User: Here is a nanobody designed against a flavin reductase from Alphaproteobacteria. How does it sit?

Target: MNHIHKVKPQETVLSLRQTYLDAMSCIASSVNVVTTDGPAGRGGVTVTAMSSVSADASPPVLLVCLHHLSRATEAIRENGAFCVNVLGEDQHELSNVFAGRGDEERFSPGTWTPMETGSPRLHKSLAAFDCRVSQCLLINSHFVVFGEVEDIFMGEPHPPLLYANRDYAKIC

Starting design: DVQLQASGGGSVQAGGSLRLSCVASQNIISFATLGWYRQVPGSQRERVALIHKEDTYYAGSVEGRFTISRDNAKNSIYLQMNNLKPEDSAVYYCRAFYGRAYWGQGTQVTVSS

Predicted complex (target, then binder):
């Protein structure tokens, strides 16, 4: 923060938080729809905060970061399972629905079938990782949810949907 | 912990039938996502049939010939296999997912020409 006094309470000087968000927005990330279905019901949410953790001889492990108040997060934690559906470049409208944008009900677009955990897989995803929740760490407003990969669906090769500079992007 | 015990495998001529059973040691069958899987040595395990809530799903190679079912009172999962073919020969595993995966020990099915 600049030590010069502000004229108004408006944000005329970038905070660490704002600088962090601006810097993070430059990163190109794959766009995923993380889904669940089980005793706590069906849910899904668009996620870019997904990463491989380990591909070692134990089951492979990945993580996703989910807002702690999301209905999808509650369902994932209670069902103990989720599927990471990697979106292709032409699936930005699906991404918007699962981000809560527009009027469409989640799961109305796309074709879905249950994976081994019961978690919905998108028929035309690039890939899908069917996971068992192994642990959840609450950090501020988000859970870091670790998934042990139970099964993988490999779709037909095609370009991924990316998110960068606060907008959808694709590989040239 | 929950144990699944599979049985009903054996040898049969092509065109024959077998019924596999899988008994859970605890009452989870009514809540779980249930499945039968098969594996031929050297290959990955393949899903044959699934029950998720009230819906059933089948691999294309077995649709119309196999039927998955459950009996909640007996804590049991079944696979009725009709019109068996040599390519159905494999070790068959039952599975239940409820917060985590529980696997049966497998039962061998051998279909001769």
């Amino acid at each position: 923060m600049n030590h010069i006094h502000k004229v108004k309470p408006q944000e005329t000087v970038l905070s660490l938080r704002q600088t962090y968000l601006d810097a993070m927005s430059c990163i190109a990330s794959s766009v995923n729809v993380v889904t669940t279905d089980g005793p706590a019901g069906r849910g899904g949410v668009t996620v870019t905060a997904m990463s491989s953790v380990s591909a070692d001889a134990s089951p492979p492990v990945l993580l996703v970061c989910l807002h702690h108040l999301s209905r999808a997060t509650e369902a994932i934690r209670e069902n103990g399972a989720f599927c990471v559906n990697v979106l292709g470049e032409d699936q930005h409208e699906l991404s918007n629905v699962f981000a809560g944008r527009g009027d469409e009900e989640r799961f109305s677009p796309g074709t879905w079938t249950p994976m081994e955990t019961g978690s919905p897989r998108l028929h035309k995803s690039l890939a899908a990782f069917d996971c068992r929740v192994s642990q959840c760490l609450l950090i501020n407003s988000h859970f870091v949810v670790f998934g042990e990969v139970e099964d993988i669906f490999m779709g037909e090769p095609h370009p991924p949907l990316l998110y960068a500079n606060r907008d959808y992007a694709k590989i040239c | 912990d929950v144990q699944l015990q599979a049985s009903g495998g054996g040898s049969v001529q092509a065109g024959g039938s077998l019924r596999l059973s899988c008994v859970a040691s605890q009452n989870i069958i009514s809540f779980a996502t249930l499945g039968w899987y098969r594996q031929v040595p050297g290959s990955q395990r393949e899903r044959v049939a699934l029950i998720h809530k009230e819906d059933t799903y089948y691999a294309g190679s077995v649709e119309g010939r196999f039927t998955i079912s459950r009996d909640n009172a007996k804590n049991s999962i079944y696979l009725q296999m009709n019109n068996l073919k040599p390519e159905d020969s494999a070790v068959y595993y039952c599975r239940a997912f409820y917060g985590r995966a529980y696997w049966g020990q497998g039962t061998q099915v051998t279909v001769s020409s």

Model: All structures and outcomes here are computed, not measured. Numbering is sequential along each chain, without an antibody scheme.

The binder's Leu50, His52 and Tyr57 gather around target Pro114, while His52 and Lys53 engage target Asp37. Binder Arg95 forms salt bridges with target Glu116 and Glu150, and Phe97 and Tyr98 add aromatic packing. Each variant is compared with the template, the best design so far.

User: Is serine in place of Asp55 favourable? This CDR2 residue has no steady target contact.

Model: No, it is predicted to be very unfavourable, with no reliable pose. The contacts don't explain this; perhaps the aspartate supports its own loop.

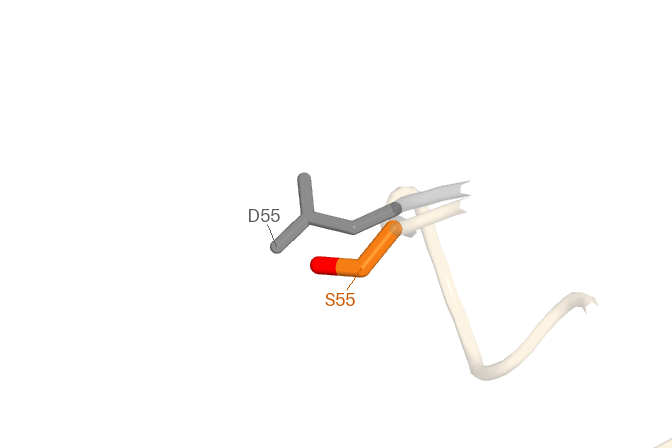
Serine in place of Asp55, overlaid on the template's pose with no target residue near enough to draw; close-ups show old side chains gray, new ones orange and target residues blue. Here and below, any dashes link polar atoms that lie close in one sampled model; some don't hold up in repeat predictions, and the text doesn't count them.

User: Does histidine in place of Tyr57, which lies against target Pro114, improve binding?

Model: No, predicted binding is worse, and the pose becomes uncertain. The more polar ring may suit proline's hydrocarbon surface less well.

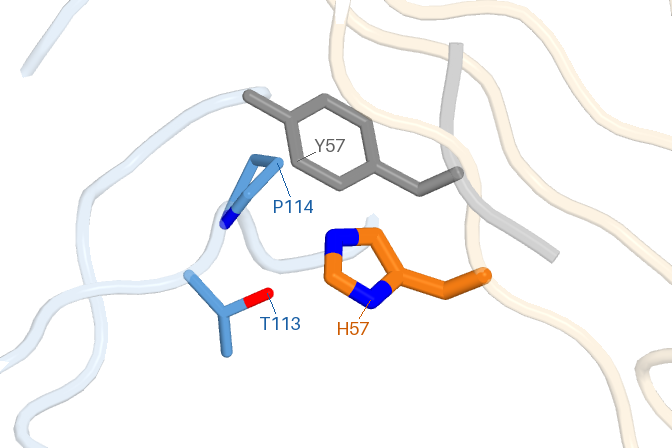
Histidine in place of Tyr57, near target Thr113 and Pro114.

User: In CDR3, Phe97 packs against target Ala81, Thr117 and Arg132. Leucine in its place: good idea or bad?

Model: Bad; predicted binding drops sharply, without a dependable pose. Leucine is hydrophobic too, but probably cannot span that patch as a flat ring does.

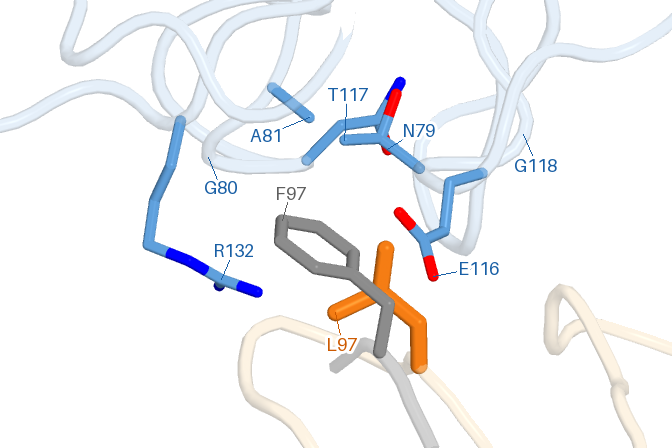
Leucine in place of Phe97, near target Ala81, Thr117 and Arg132.

User: Tell me if phenylalanine in place of Leu50, with glutamate in place of Tyr57, compromises binding. Both originals touch target Pro114.

Model: Yes, severely in the prediction, and no clear pose emerges. Added bulk or a charge beside the proline could be responsible.

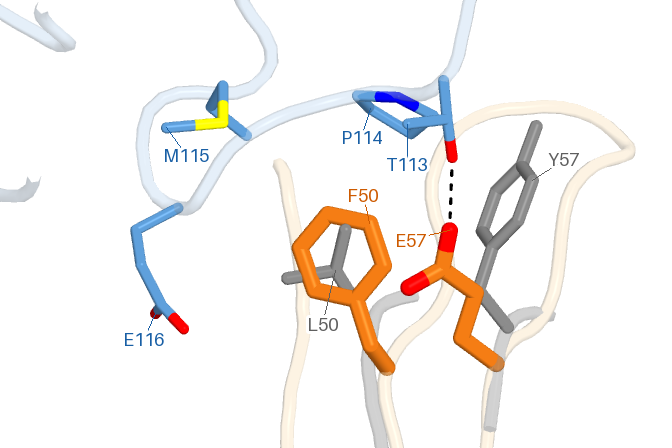
Phenylalanine at 50 and glutamate at 57, near target Pro114.

User: Is histidine in place of Thr33 favourable? This CDR1 threonine rests on target Thr117 and Gly118.

Model: No, it is computed to be far worse, with no trustworthy placement. A ring may not fit so close to the target's backbone.

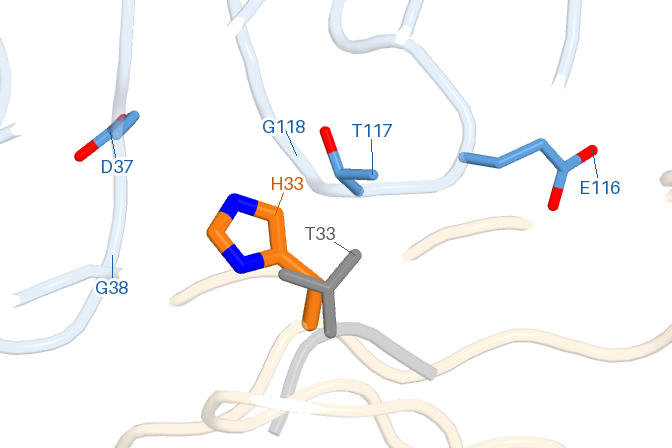
Histidine in place of Thr33, near target Thr117 and Gly118.

User: Does histidine in place of Phe97 bind better on the target's Ala81, Thr117 and Arg132 patch?

Model: No, modelled binding is much worse, and the pose is unresolved. A ring alone seems insufficient; phenylalanine's size and nonpolar face probably both matter.

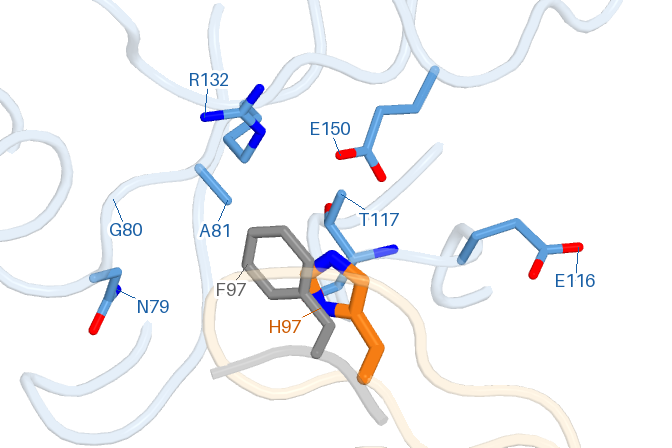
Histidine in place of Phe97, near target Ala81, Thr117 and Arg132.

User: Glycine in place of Phe31, plus lysine in place of His52: good or bad? Phe31 grazes target Pro39. His52 hydrogen-bonds to target Asp37 and packs against it, Pro114 and Gly118.

Model: Bad; predicted affinity falls steeply, with no settled pose. This pair alone cannot show which swap is responsible.

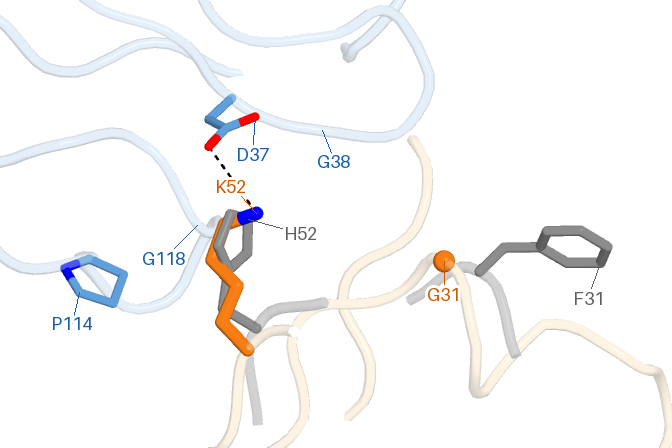
Glycine at 31 and lysine at 52, with target Asp37, Pro114 and Gly118.

User: Tell me if lysine in place of His52, on its own, compromises binding.

Model: Yes, heavily in the model, again without a reliable pose, so this swap is damaging by itself. Lysine could pair with target Asp37, but likely misses the ring's compact packing.

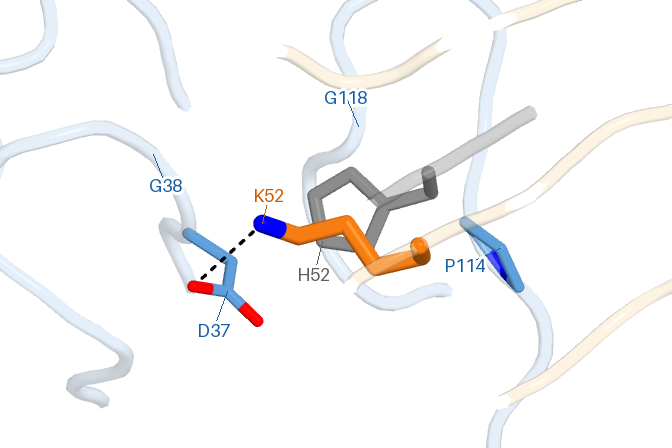
Lysine in place of His52, near target Asp37, Pro114 and Gly118.

User: Is glutamine in place of His52 favourable at that same spot?

Model: No, it is predicted to be strongly unfavourable, and placement is uncertain. Glutamine can hydrogen-bond, which suggests histidine's shape matters too.

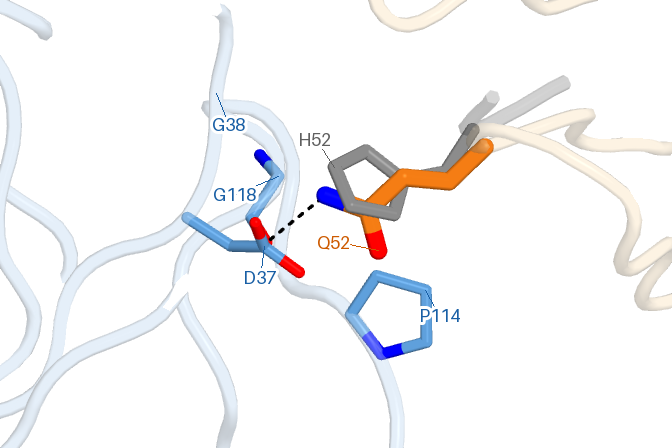
Glutamine in place of His52, near target Asp37, Pro114 and Gly118.

User: Does tryptophan in place of Tyr57, over target Pro114, improve binding?

Model: No, computed binding is far worse, with no convincing pose. Aromatic rings often suit proline, but this one may be too broad for the space.

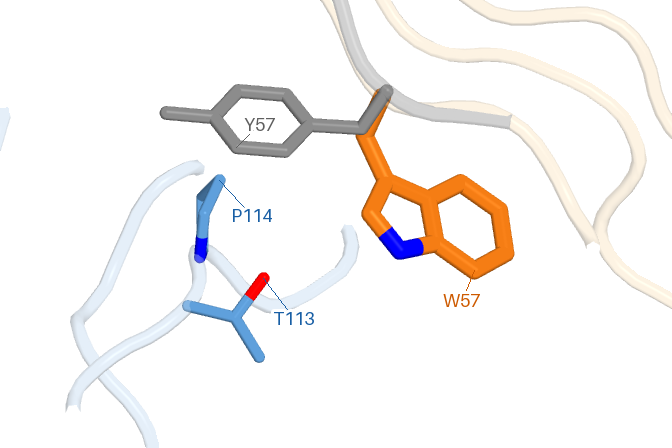
Tryptophan in place of Tyr57, overlaid on the template's pose near target Thr113 and Pro114.

User: Tryptophan in place of Leu50, with tyrosine in place of Lys53: good or bad? Leu50 touches target Pro114, and Lys53 forms a salt bridge with target Asp37.

Model: Bad; expected binding drops greatly, and no pose is dependable. Crowding at the proline, the missing charge or both could explain it.

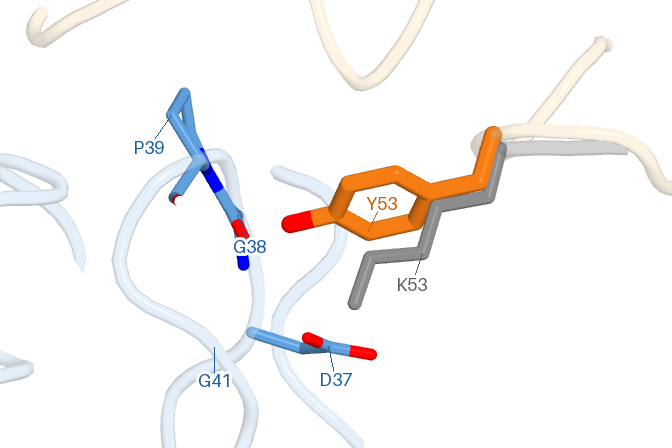
Tyrosine in place of Lys53, overlaid on the template's pose near target Asp37, Gly38 and Pro39.

User: Tell me if glutamine in place of Arg100, with serine in place of Ala101, compromises binding. These CDR3 residues only brush target Arg132 and Glu150, respectively.

Model: It doesn't; predicted binding strengthens, and this variant becomes the template. Ser101 hydrogen-bonds to Glu150, while Gln100 still only brushes Arg132. The new bond may help, as may removing a positive charge near that arginine, but neither swap is isolated.

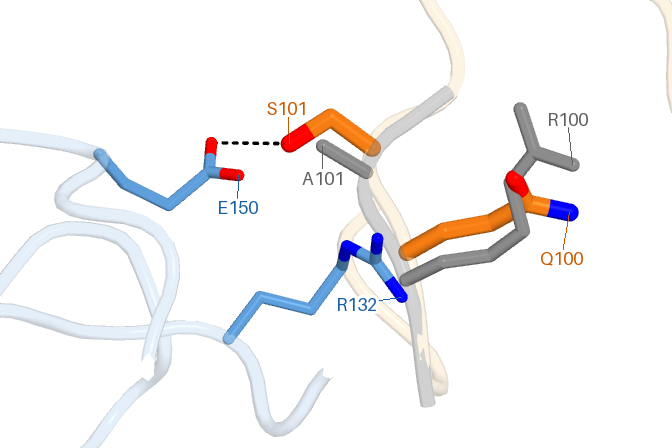
Glutamine at 100 and serine at 101, near target Arg132 and Glu150.

User: Is lysine in place of Gly99 favourable? The glycine lightly touches target Asn79, Gly80 and Arg132.

Model: Yes, it is predicted to be very favourable, and joins Gln100 and Ser101 in the template. Lys99 makes a backbone hydrogen bond to Arg132, and binder Phe31 now packs against target Pro39. Replacing flexible glycine may steady CDR3; the contacts show no specific role for the charge.

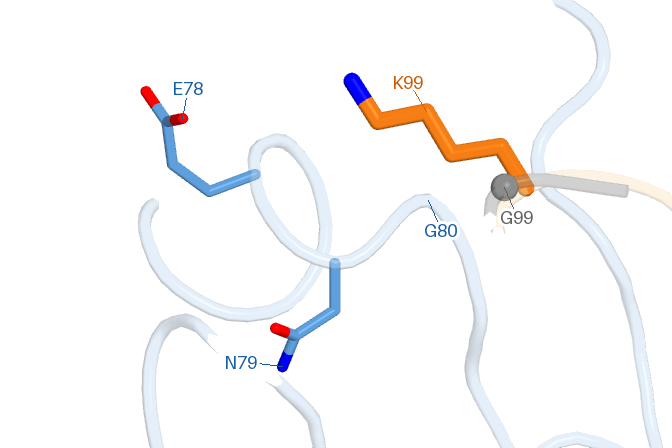
Lysine in place of Gly99, near target Glu78, Asn79 and Gly80.

User: Does tyrosine in place of Phe97, with valine in place of Tyr98, improve binding? Phe97 covers target Ala81, Thr117 and Arg132, and Tyr98 rests on target Pro39.

Model: No, predicted binding is much worse. Tyr97 meets target Glu116 and Thr117 but leaves Ala81 and Arg132, and Val98 makes no steady contact. Despite some gains elsewhere, binder Leu50 loses target Pro114. The added hydroxyl or the missing ring may shift the fit.

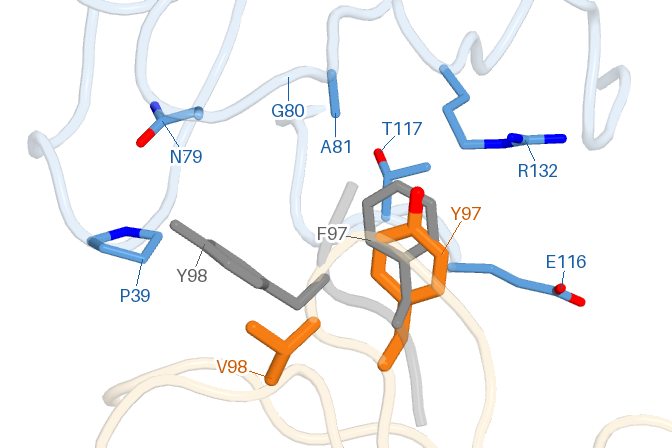
Tyrosine at 97 and valine at 98, near target Pro39, Ala81, Thr117 and Arg132.

User: Tryptophan in place of Tyr57, with arginine in place of Tyr98: good or bad? The tyrosines cover target Pro114 and Pro39, respectively.

Model: Bad; modelled affinity falls a long way. Arg98 still packs on Pro39, but Trp57 only skims target Thr113 and Pro114. Binder Thr33 gains hydrogen bonds, while Leu50 loses Pro114 and Lys53 loses target Gly38. Tryptophan's earlier result makes it a suspect, without clearing arginine.

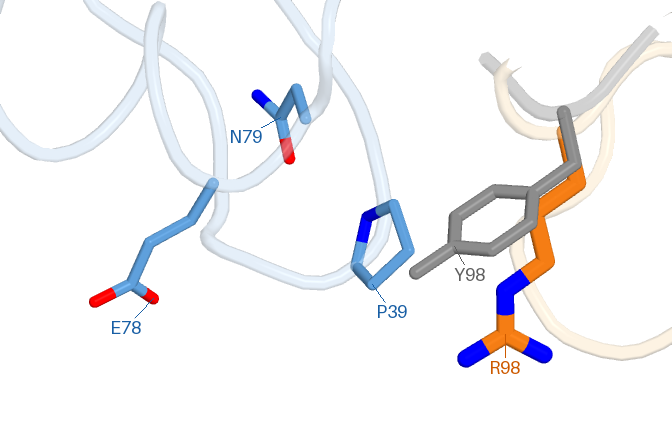
Arginine in place of Tyr98, near target Pro39, Glu78 and Asn79.

User: Tell me if valine in place of Tyr57, on target Pro114, compromises binding.

Model: No, predicted binding stays about the same, and the template keeps tyrosine. Val57 still packs on Pro114. Binder Thr33 gains hydrogen bonds to the backbone of target Thr117 and Gly118, and Leu50 reaches target Glu116. A well-fitting nonpolar surface seems sufficient at 57.

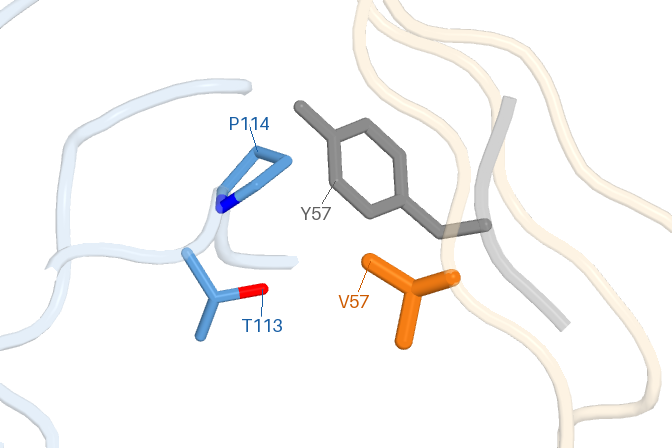
Valine in place of Tyr57, near target Thr113 and Pro114.

User: Is arginine in place of His52, with lysine in place of Ser101, favourable? The originals hydrogen-bond to target Asp37 and Glu150, respectively.

Model: No, it is computed to be highly unfavourable, with no reliable pose. The charges look complementary, but long side chains may not fit. Earlier swaps at 52 cast suspicion on arginine, though lysine may contribute.

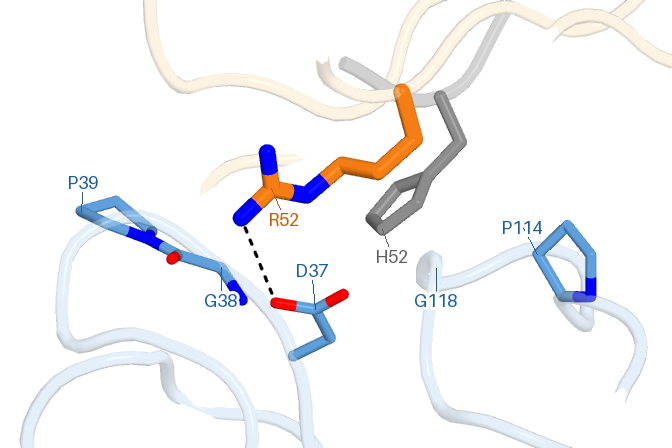
Arginine in place of His52, near target Asp37, Pro114 and Gly118.

User: Which design is best overall?

Model: The template carrying Lys99, Gln100 and Ser101. It is predicted to bind far better than the start, with a confidently modelled interface.

Final design: DVQLQASGGGSVQAGGSLRLSCVASQNIISFATLGWYRQVPGSQRERVALIHKEDTYYAGSVEGRFTISRDNAKNSIYLQMNNLKPEDSAVYYCRAFYKQSYWGQGTQVTVSS

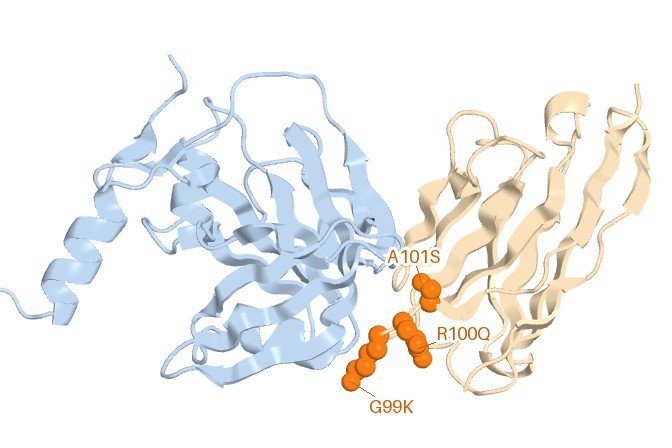
The final complex, with the target pale blue, the binder pale orange and the changed side chains as orange spheres.

User: What does this target want from a binder?

Model: The predictions favour compact histidine at 52, between target Asp37 and Pro114, phenylalanine at 97 on target Ala81, Thr117 and Arg132, and small threonine at 33. Around target Pro114, they favour leucine at 50 with tyrosine or valine at 57. Asp55 is worth keeping despite its lack of steady contact.

The best model also pairs binder Lys53 with target Asp37, and Arg47 and Arg95 with target Glu116, while Tyr98 covers target Pro39. None of these is tested alone.

The predicted gains come from CDR3: lysine rather than glycine at 99, and glutamine at 100 together with serine at 101, which hydrogen-bonds to target Glu150. The predictions argue against extra bulk at 33 or around Pro114, histidine at 57, replacing Phe97, and trading His52 for a longer polar or charged side chain.